# Side-chain changes in a minibinder against an OsmC family peroxiredoxin

The site on this OsmC family peroxiredoxin from Chloroflexota posed a problem of mixed chemistry. Leucines, alanines, a proline and a tyrosine lay among acidic side chains, a histidine and an arginine, so a binder had to cover nonpolar surface while accommodating the charges beside it.

Target sequence: MPRERAMATVTADYQERKRIVFNARGREFVNVRERAEDGPVGYSSTELLLIALGNCSLGALLNHDLLKDEVVLDCSAVLEASMVPNPTRIERIEVAVRLEVEGPALLECREAIEYASCACPLCNTLGDRIHTTLYLSCPSTART

Starting binder, a helical design of 72 residues: SEEEEAEERRRAFLEQYGEEAYEAAVKKRAKALRSLAKDGPGRPEKRVSFFRSFGRRTQALVLAQLEEEDRQ

Co-folded model of the target and the binder:
């Protein structure tokens, strides 16, 4: 019987030496919560949130109909969270996306593509805390 | 004026990339207008400002493209 609603499930199990083992669909990810002499060994909870958002945003962008039949030369993002106290929480997340495509067809669609990069489930969930800026380019010799 | 600026952008695009690239860009503009209508909460003001930025010549081509797609 097919599910009536889509669900995602992750198990989290504390192990010795401040390791947390995550499992989703048989895939393991281990995060170490301990700090070493030269800084944290694993990822902070904020960094894990940003990783999930980056994965979601770039996935939505690269699978968008606007990019169909386009040759993507480069696609990257920098995500930064601003924190406030009382209680400690994320106030805003800045997302700077860089997209370089081979041809010029998309150059005047920057705003639509920028919007598409934040039309993903996590961006929809986090709402107006997410501020996305798209840097769109193609090589000057893109004419063929 | 907005129309003069849009026409200057159109001519510059044609000079740099050619007619074939411009025709592809018209198709992408049509697709972008549909995408803005579908994604997330409604954005009628963004669609209007985006469409207005095309200039009259490009607007006519984009509307023709949208009409052709609707006939399928």
């Amino acid at each position: 019987m097919p599910r009536e609603r889509a669900m995602a499930t992750v198990t989290a199990d504390y192990q010795e030496r401040k390791r947390i083992v995550f499992n989703a669909r048989g895939r393991e990810f281990v995060n170490v919560r301990e700090r070493a002499e030269d800084g944290p060994v694993g990822y902070s909870s904020t960094e894990l949130l940003l990783i999930a958002l980056g994965n979601c945003s770039l996935g939505a962008l690269l699978n968008h109909d606007l990019l169909k039949d386009e040759v993507v030369l480069d696609c990257s993002a920098v995500l930064e969270a601003s924190m406030v106290p009382n209680p400690t929480r994320i106030e805003r997340i800045e997302v700077a996306v860089r997209l370089e495509v081979e041809g010029p067809a998309l150059l005047e669609c920057r705003e639509a593509i920028e919007y598409a990069s934040c039309a993903c489930p996590l961006c929809n969930t986090l709402g107006d805390r997410i501020h996305t800026t798209l840097y769109l380019s193609c090589p000057s010799t893109a004419r063929t | 004026s907005e129309e003069e600026e849009a026409e200057e952008r159109r001519r510059a695009f044609l000079e740099q990339y050619g007619e074939e690239a411009y025709e592809a860009a018209v198709k992408k503009r049509a697709k972008a207008l549909r995408s803005l209508a579908k994604d997330g909460p409604g954005r009628p003001e963004k669609r209007v400002s985006f469409f207005r930025s095309f200039g009259r010549r490009t607007q006519a081509l984009v509307l023709a493209q949208l009409e052709e797609e609707d006939r399928q």

Every binding verdict came from computation on a predicted structure, and nothing was measured. Each step changed the parent sequence, meaning the best design up to that point.

Step 1. The changes were E15Q in helix 1 and R43M in the loop after helix 2. E15 had grazed target R143, and R43 had rested on target Y115. Swapped into the parent sequence, the pair did not appreciably alter predicted binding and was not kept. Q15 had no lasting contact, while M43 still lay against target Y115, suggesting that methionine could stand in for arginine's hydrocarbon stem.

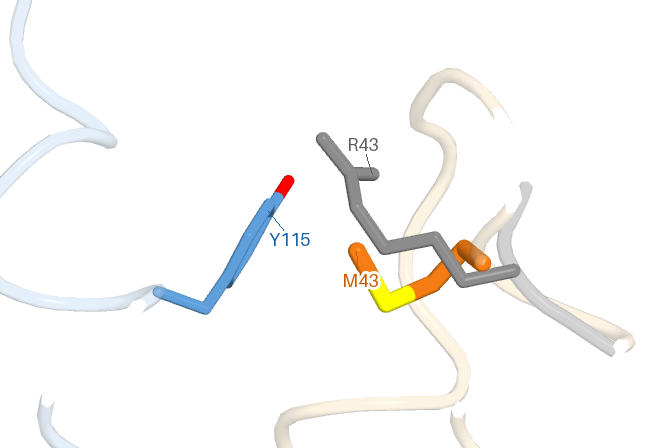
R43M beside target Y115, with the old side chain gray, the new one orange and target residues blue. Dashes in these pictures mark polar contacts in a single prediction; the description keeps to bonds found in a majority of the models.

Step 2. E15D shortened the side chain near target R143, and R29E reversed a helix 2 charge that had formed a salt bridge with target E108. Versus the parent sequence, the variant was predicted to be a far weaker binder and was dropped. It could not be placed reliably on the target. Repulsion between binder E29 and target E108 was a plausible cause, although E15D may have contributed.

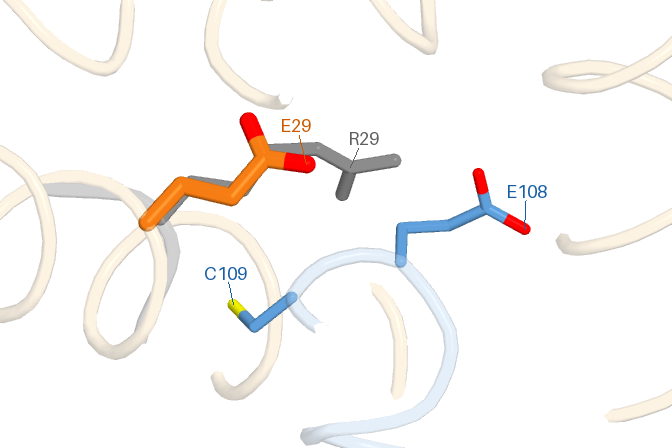
R29E with target E108 and C109.

Step 3. E15Q alone removed the charge that had brushed target R143. The prediction left the binder about as potent as the parent sequence, which stayed in place. Q15 made no stable contact, and binder K46 settled against target Y115. The charge at position 15 apparently mattered little.

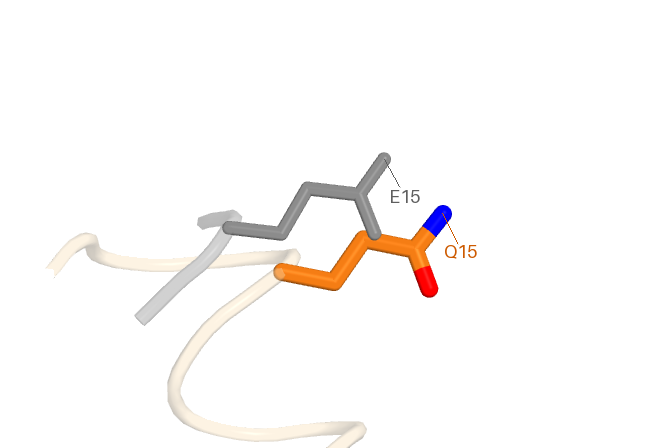
E15Q, with no target residue near enough to draw.

Step 4. G18A, in the turn after helix 1, came with E20V in helix 2. The old residues had only skimmed target R143 and T144, respectively. Introduced into the parent sequence, the changes severely impaired predicted binding and were discarded. No dependable complex emerged, and such faint contacts did not explain the loss. The turn may have needed the backbone freedom of glycine.

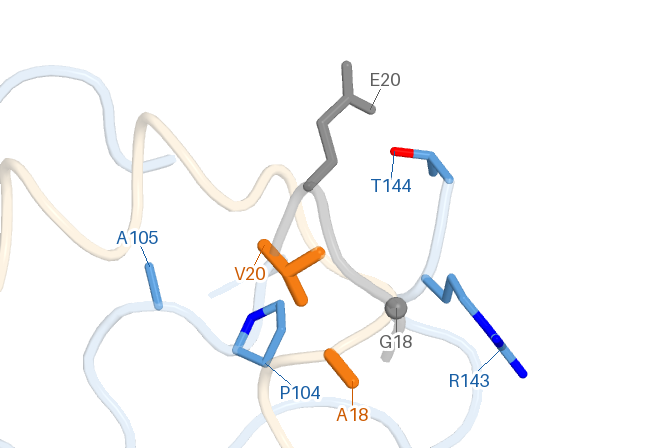
G18A and E20V overlaid on the earlier pose, near target P104, A105, R143 and T144.

Step 5. K28W replaced a helix 2 lysine that had hydrogen-bonded to the backbone of target L66 and K68, formed a salt bridge with target E70, and lain along target A105 and L106. Against the parent sequence, this was a much weaker predicted binder and was rejected. W28 touched target L66, A105 and L106 but made none of those polar bonds. Their loss probably outweighed the contacts gained by binder K31, S35 and K46.

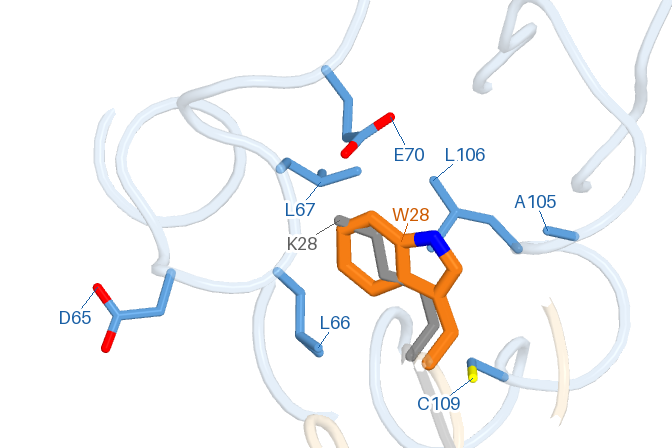
K28W among target L66, E70, A105 and L106.

Step 6. F13I in helix 1 and A25V in helix 2 altered residues that had sat on target P104 and A105, respectively. Together they were expected to render the binder far less potent than the parent sequence, and neither was retained. I13 met target E108 instead of P104, V25 touched target A105 and E108, and binder Y17 lost target L107. Removal of the ring, crowding by the branched valine, or both may have unsettled this patch.

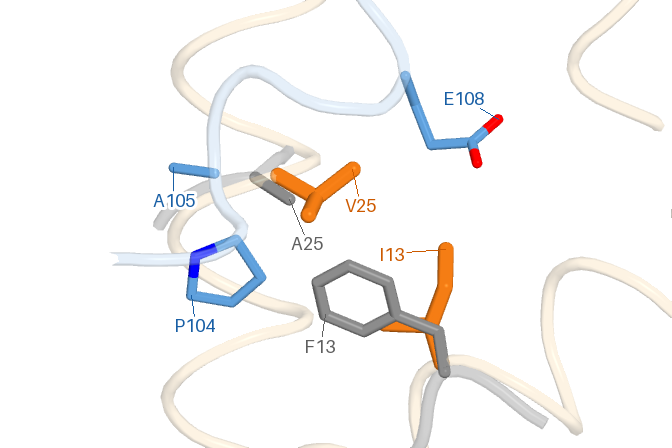
F13I and A25V with target P104, A105 and E108.

Step 7. R43M was made alone, at the loop residue leaning on target Y115. In the parent sequence, the change left computed binding essentially unaltered and was not adopted. M43 held the same contact, again suggesting that a positive charge was dispensable there.

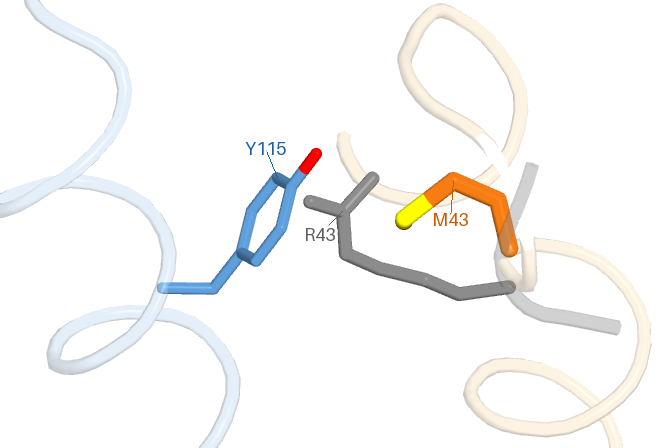
R43M next to target Y115.

Step 8. G18E put an acid in the turn that grazed target R143, and S35T branched a helix 2 serine that had hydrogen-bonded to target H64. Compared with the parent sequence, the variant was modelled as a far weaker binder and was set aside. Its position on the target was uncertain. As in step 4, the turn may have suffered without glycine, but threonine's extra methyl could also have interfered.

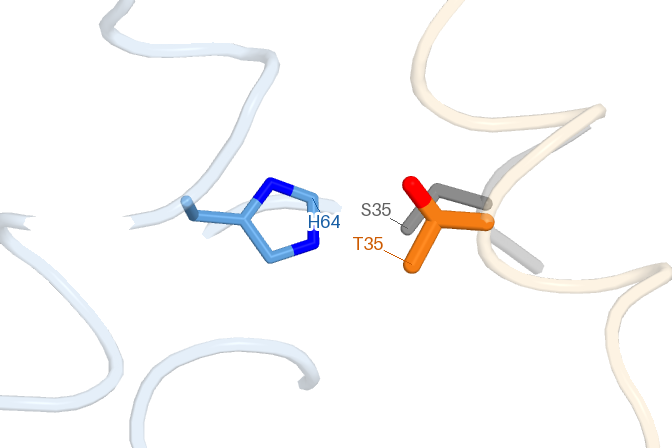
S35T overlaid on the earlier pose, beside target H64.

Step 9. A25S added a hydroxyl to the helix 2 alanine resting on target A105. The change was predicted to render the binder more potent, and the variant became the parent sequence. S25 only brushed target A105 and E108. Binder R29 gained contact with target C109 but lost its salt bridge to target E108, and binder D39 left target Y115. These contacts did not clearly explain the gain, though a small resettling of helix 2 was possible.

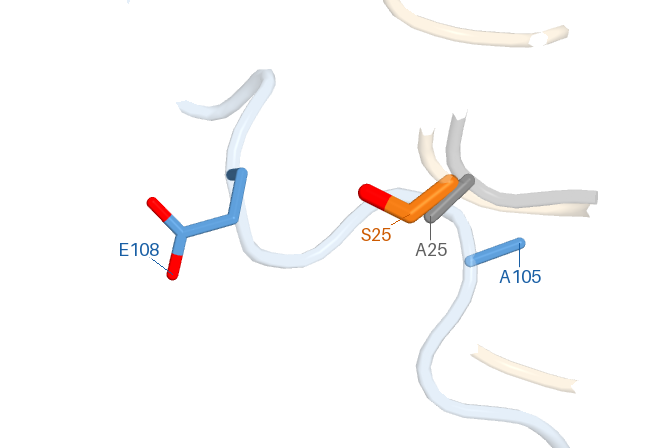
A25S with target A105 and E108.

Step 10. K31R in helix 2 came with F50Y in helix 3. K31 had lain against target D65 and L66, and F50 against target C109. Placed in the parent sequence, the pair made no clear difference to predicted binding and was not kept. R31 formed a salt bridge with target D65, and Y50 hydrogen-bonded to the backbone of target E108. Packing lost by binder R29 and R43 may have offset these bonds.

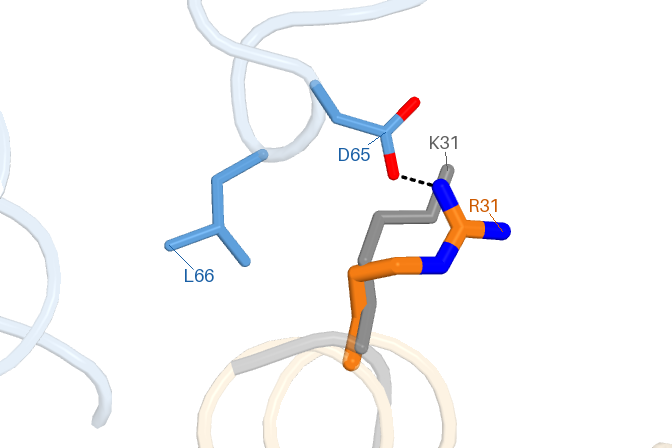
K31R beside target D65 and L66.

Step 11. L14E changed a helix 1 residue with no stable target contact, and R29Y replaced the arginine lying over target E108 and C109. Versus the parent sequence, the variant was a far weaker binder by computation and was dropped. Y29 kept both neighbors and E14 gained none, but binder F13 lost target E108 and binder A32 lost target L66. The rigid ring may have shifted the helices, or E14 may have disturbed the binder's own packing.

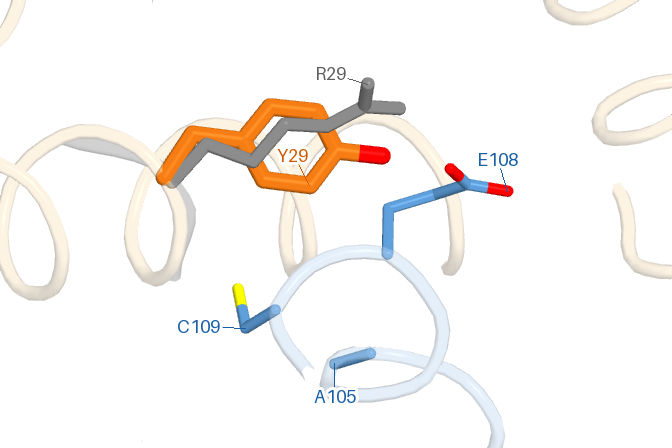
R29Y with target A105, E108 and C109.

Step 12. S1G altered the free N-terminus, and R29M changed the side chain over target E108 and C109. The binder was expected to be about as potent as the parent sequence, which was retained. G1 stayed clear of the target, M29 lay on target E108, and binder D39 reached target H64 and Y115. A flexible, uncharged chain seemed sufficient at position 29.

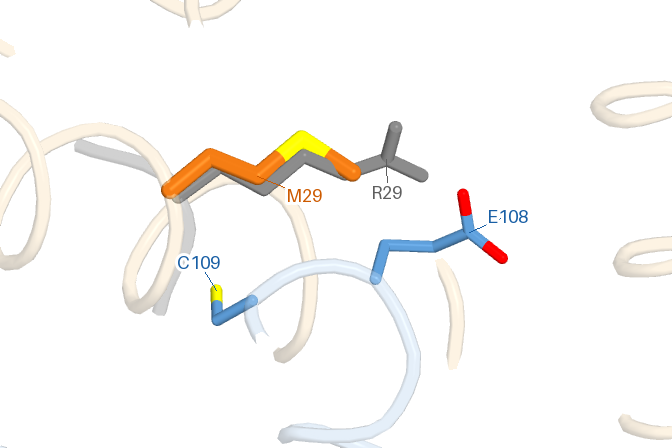
R29M near target E108 and C109.

Step 13. P41Y replaced a loop proline at the edge of target Y115. Swapped into the parent sequence, it had little effect on modelled binding and was not carried forward. Y41 also made only glancing contact, so its ring probably buried little additional surface.

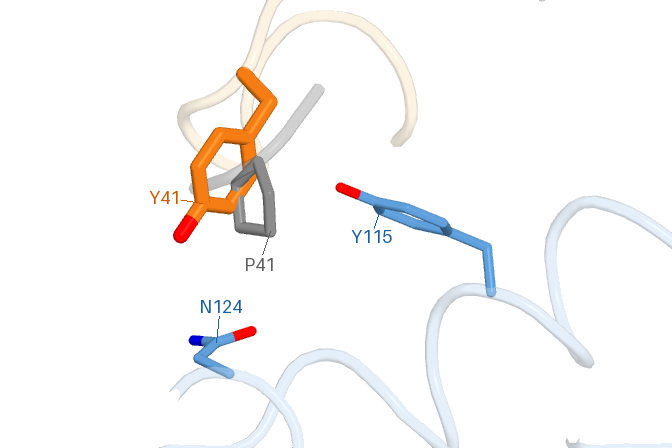
P41Y with target Y115 and N124.

Step 14. F13V and L14Y changed neighbors in helix 1. F13 had covered target P104 and E108, whereas L14 had no regular target partner. Relative to the parent sequence, the variant was predicted to bind far more weakly and was discarded. No trustworthy bound arrangement was found. Together with step 6, this suggested that smaller, branched residues could not replace F13, though neither step isolated that position.

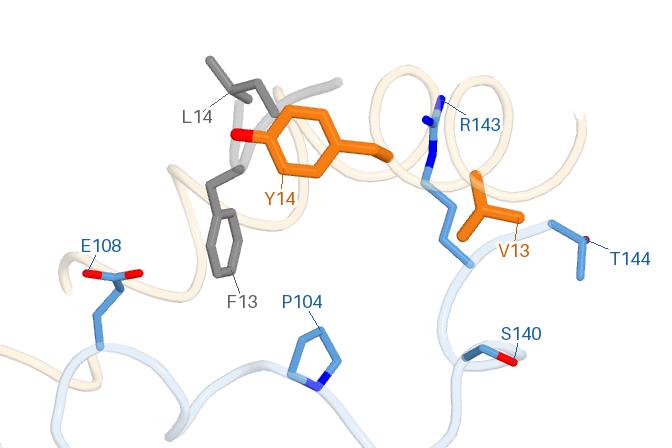
F13V and L14Y overlaid on the earlier pose, near target P104, E108 and R143.

Step 15. Q16D in helix 1 was combined with K38R in helix 2. In the parent sequence, Q16 had only brushed target R143, and K38 had no persistent contact. The pair rendered the binder more potent in the prediction, and both changes were carried forward. D16 formed a salt bridge with target R143 and a backbone hydrogen bond with target T144. R38 approached target H64 and D65, while binder D39 engaged target H64 and Y115. Better charge matching at both ends of the site was a likely reason.

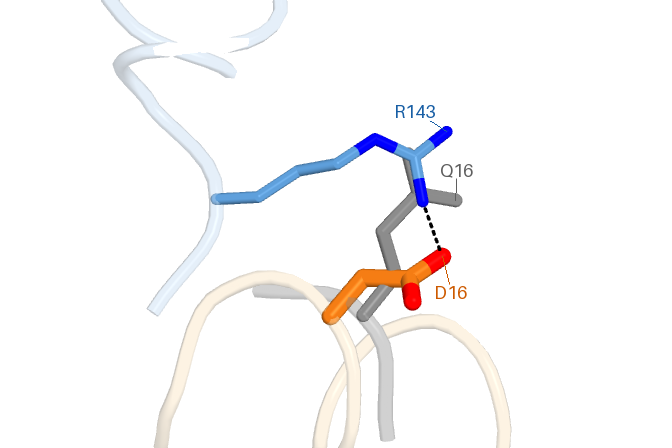
Q16D beside target R143.

Step 16. Y17Q and K46V were made together. Y17, in helix 1, had nestled among target P104, L107, C138, A142 and R143, while K46, in helix 3, had no steady partner. Introduced into the parent sequence, the changes impaired predicted binding and were not kept. Q17 retained target P104 and hydrogen-bonded to target S140, V46 made no lasting contact, and binder D16 lost its backbone-to-backbone bond with target T144. The new hydrogen bond probably could not repay the loss of broad aromatic packing.

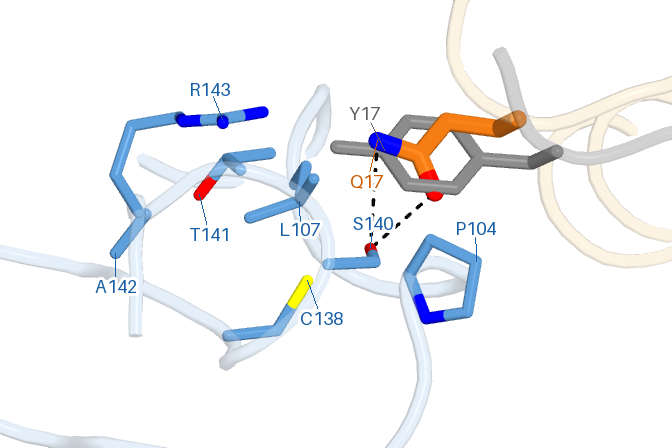
Y17Q among target P104, L107, C138, S140, A142 and R143.

Step 17. S35R and L36F enlarged adjacent helix 2 residues. S35 had hydrogen-bonded to target H64, and L36 had fitted against target A112 and Y115. Against the parent sequence, the variant was computed to be a much weaker binder and was rejected. No reliable complex was available to inspect. One or both side chains may have been too large for this stretch of the interface.

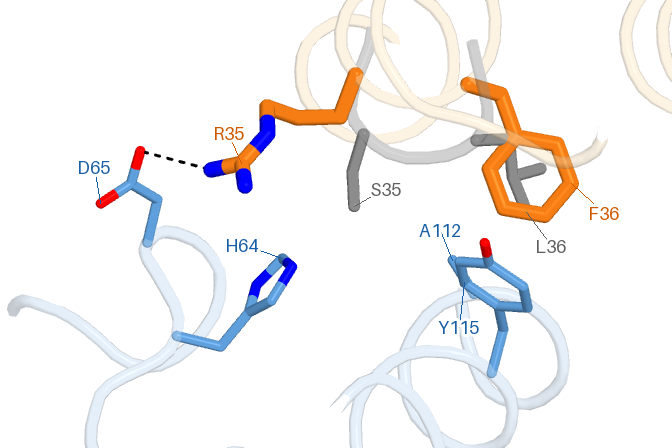
S35R and L36F with target H64, D65, A112 and Y115.

Step 18. G40A added a methyl to a loop residue that skimmed target Y115, and K46V replaced the unengaged helix 3 lysine. The changes were expected to make the binder more potent, and both entered the parent sequence. A40 now pressed on target Y115, and V46 on target E111 and Y115. Binder R38 gained a hydrogen bond to target H64 as binder S35 traded its own for contact with target L66. Nonpolar cover around the tyrosine probably helped. V46 had made no such contact in step 16, so its fit may have depended on A40 or on keeping Y17.

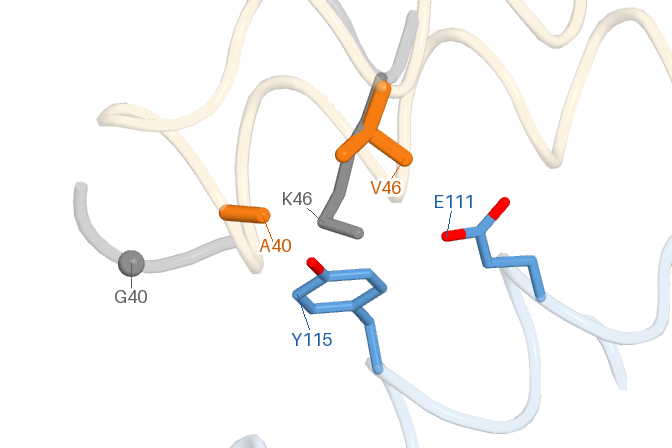
G40A and K46V with target E111 and Y115.

Step 19. A21I and A32F enlarged two helix 2 alanines. A21 had grazed target P104, and A32 had sat on target C109. Swapped into the parent sequence, the pair sharply impaired predicted binding and was dropped. I21 rested on target P104, and F32 reached target H64, L66, L67, C109, A112 and I113. However, binder F13 lost target P104, and binder D16 lost its hydrogen bonds to target T144. The added bulk may have levered helix 1 out of position.

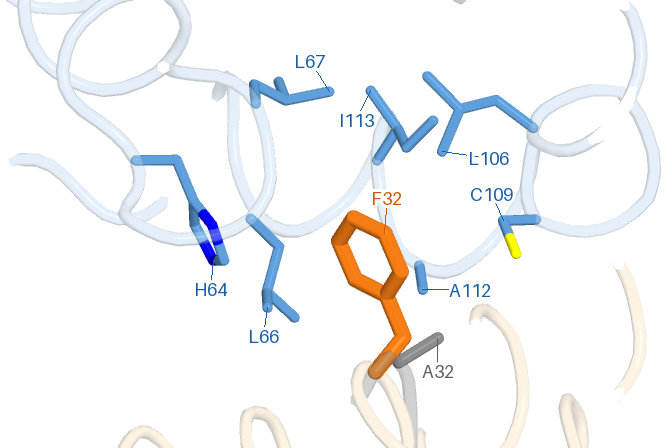
A32F among target H64, L66, L67, C109, A112 and I113.

The best design came from step 18 and carried Q16D, A25S, K38R, G40A and K46V. Its interface was modelled with confidence, and it was predicted to bind far better than the starting binder.

Final sequence: SEEEEAEERRRAFLEDYGEEAYEASVKKRAKALRSLARDAPGRPEVRVSFFRSFGRRTQALVLAQLEEEDRQ

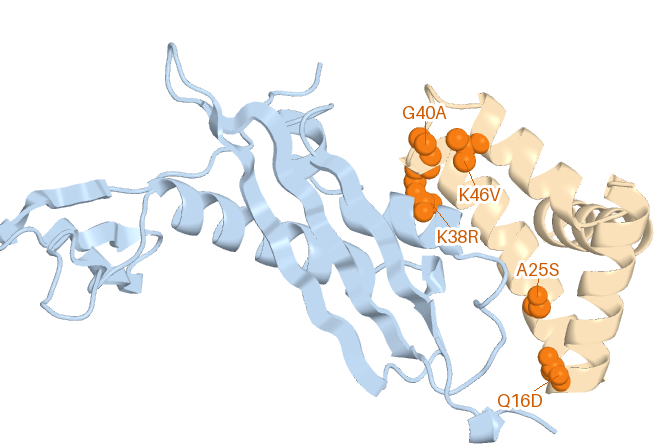
The final complex, with the target pale blue, the binder pale orange and side chains that differ from the start as orange spheres.

Overall, the predictions favored aromatic residues at binder positions 13 and 17 around target P104, and lysine at 28 to bond with target E70 and the nearby backbone. They also favored two pairs, each adopted as a unit: an acid at 16 and arginine at 38, facing target R143 and D65 respectively, and compact nonpolar residues at 40 and 46 against target Y115. Serine was preferred to alanine at 25, while positions 29 and 43 tolerated methionine.

The predictions disfavored tryptophan at 28. On the less certain evidence of paired changes, they also argued against removing the rings at 13 and 17, replacing binder G18, putting an acid or a ring at 29, and adding bulk at 21, 32, 35 and 36 along helix 2.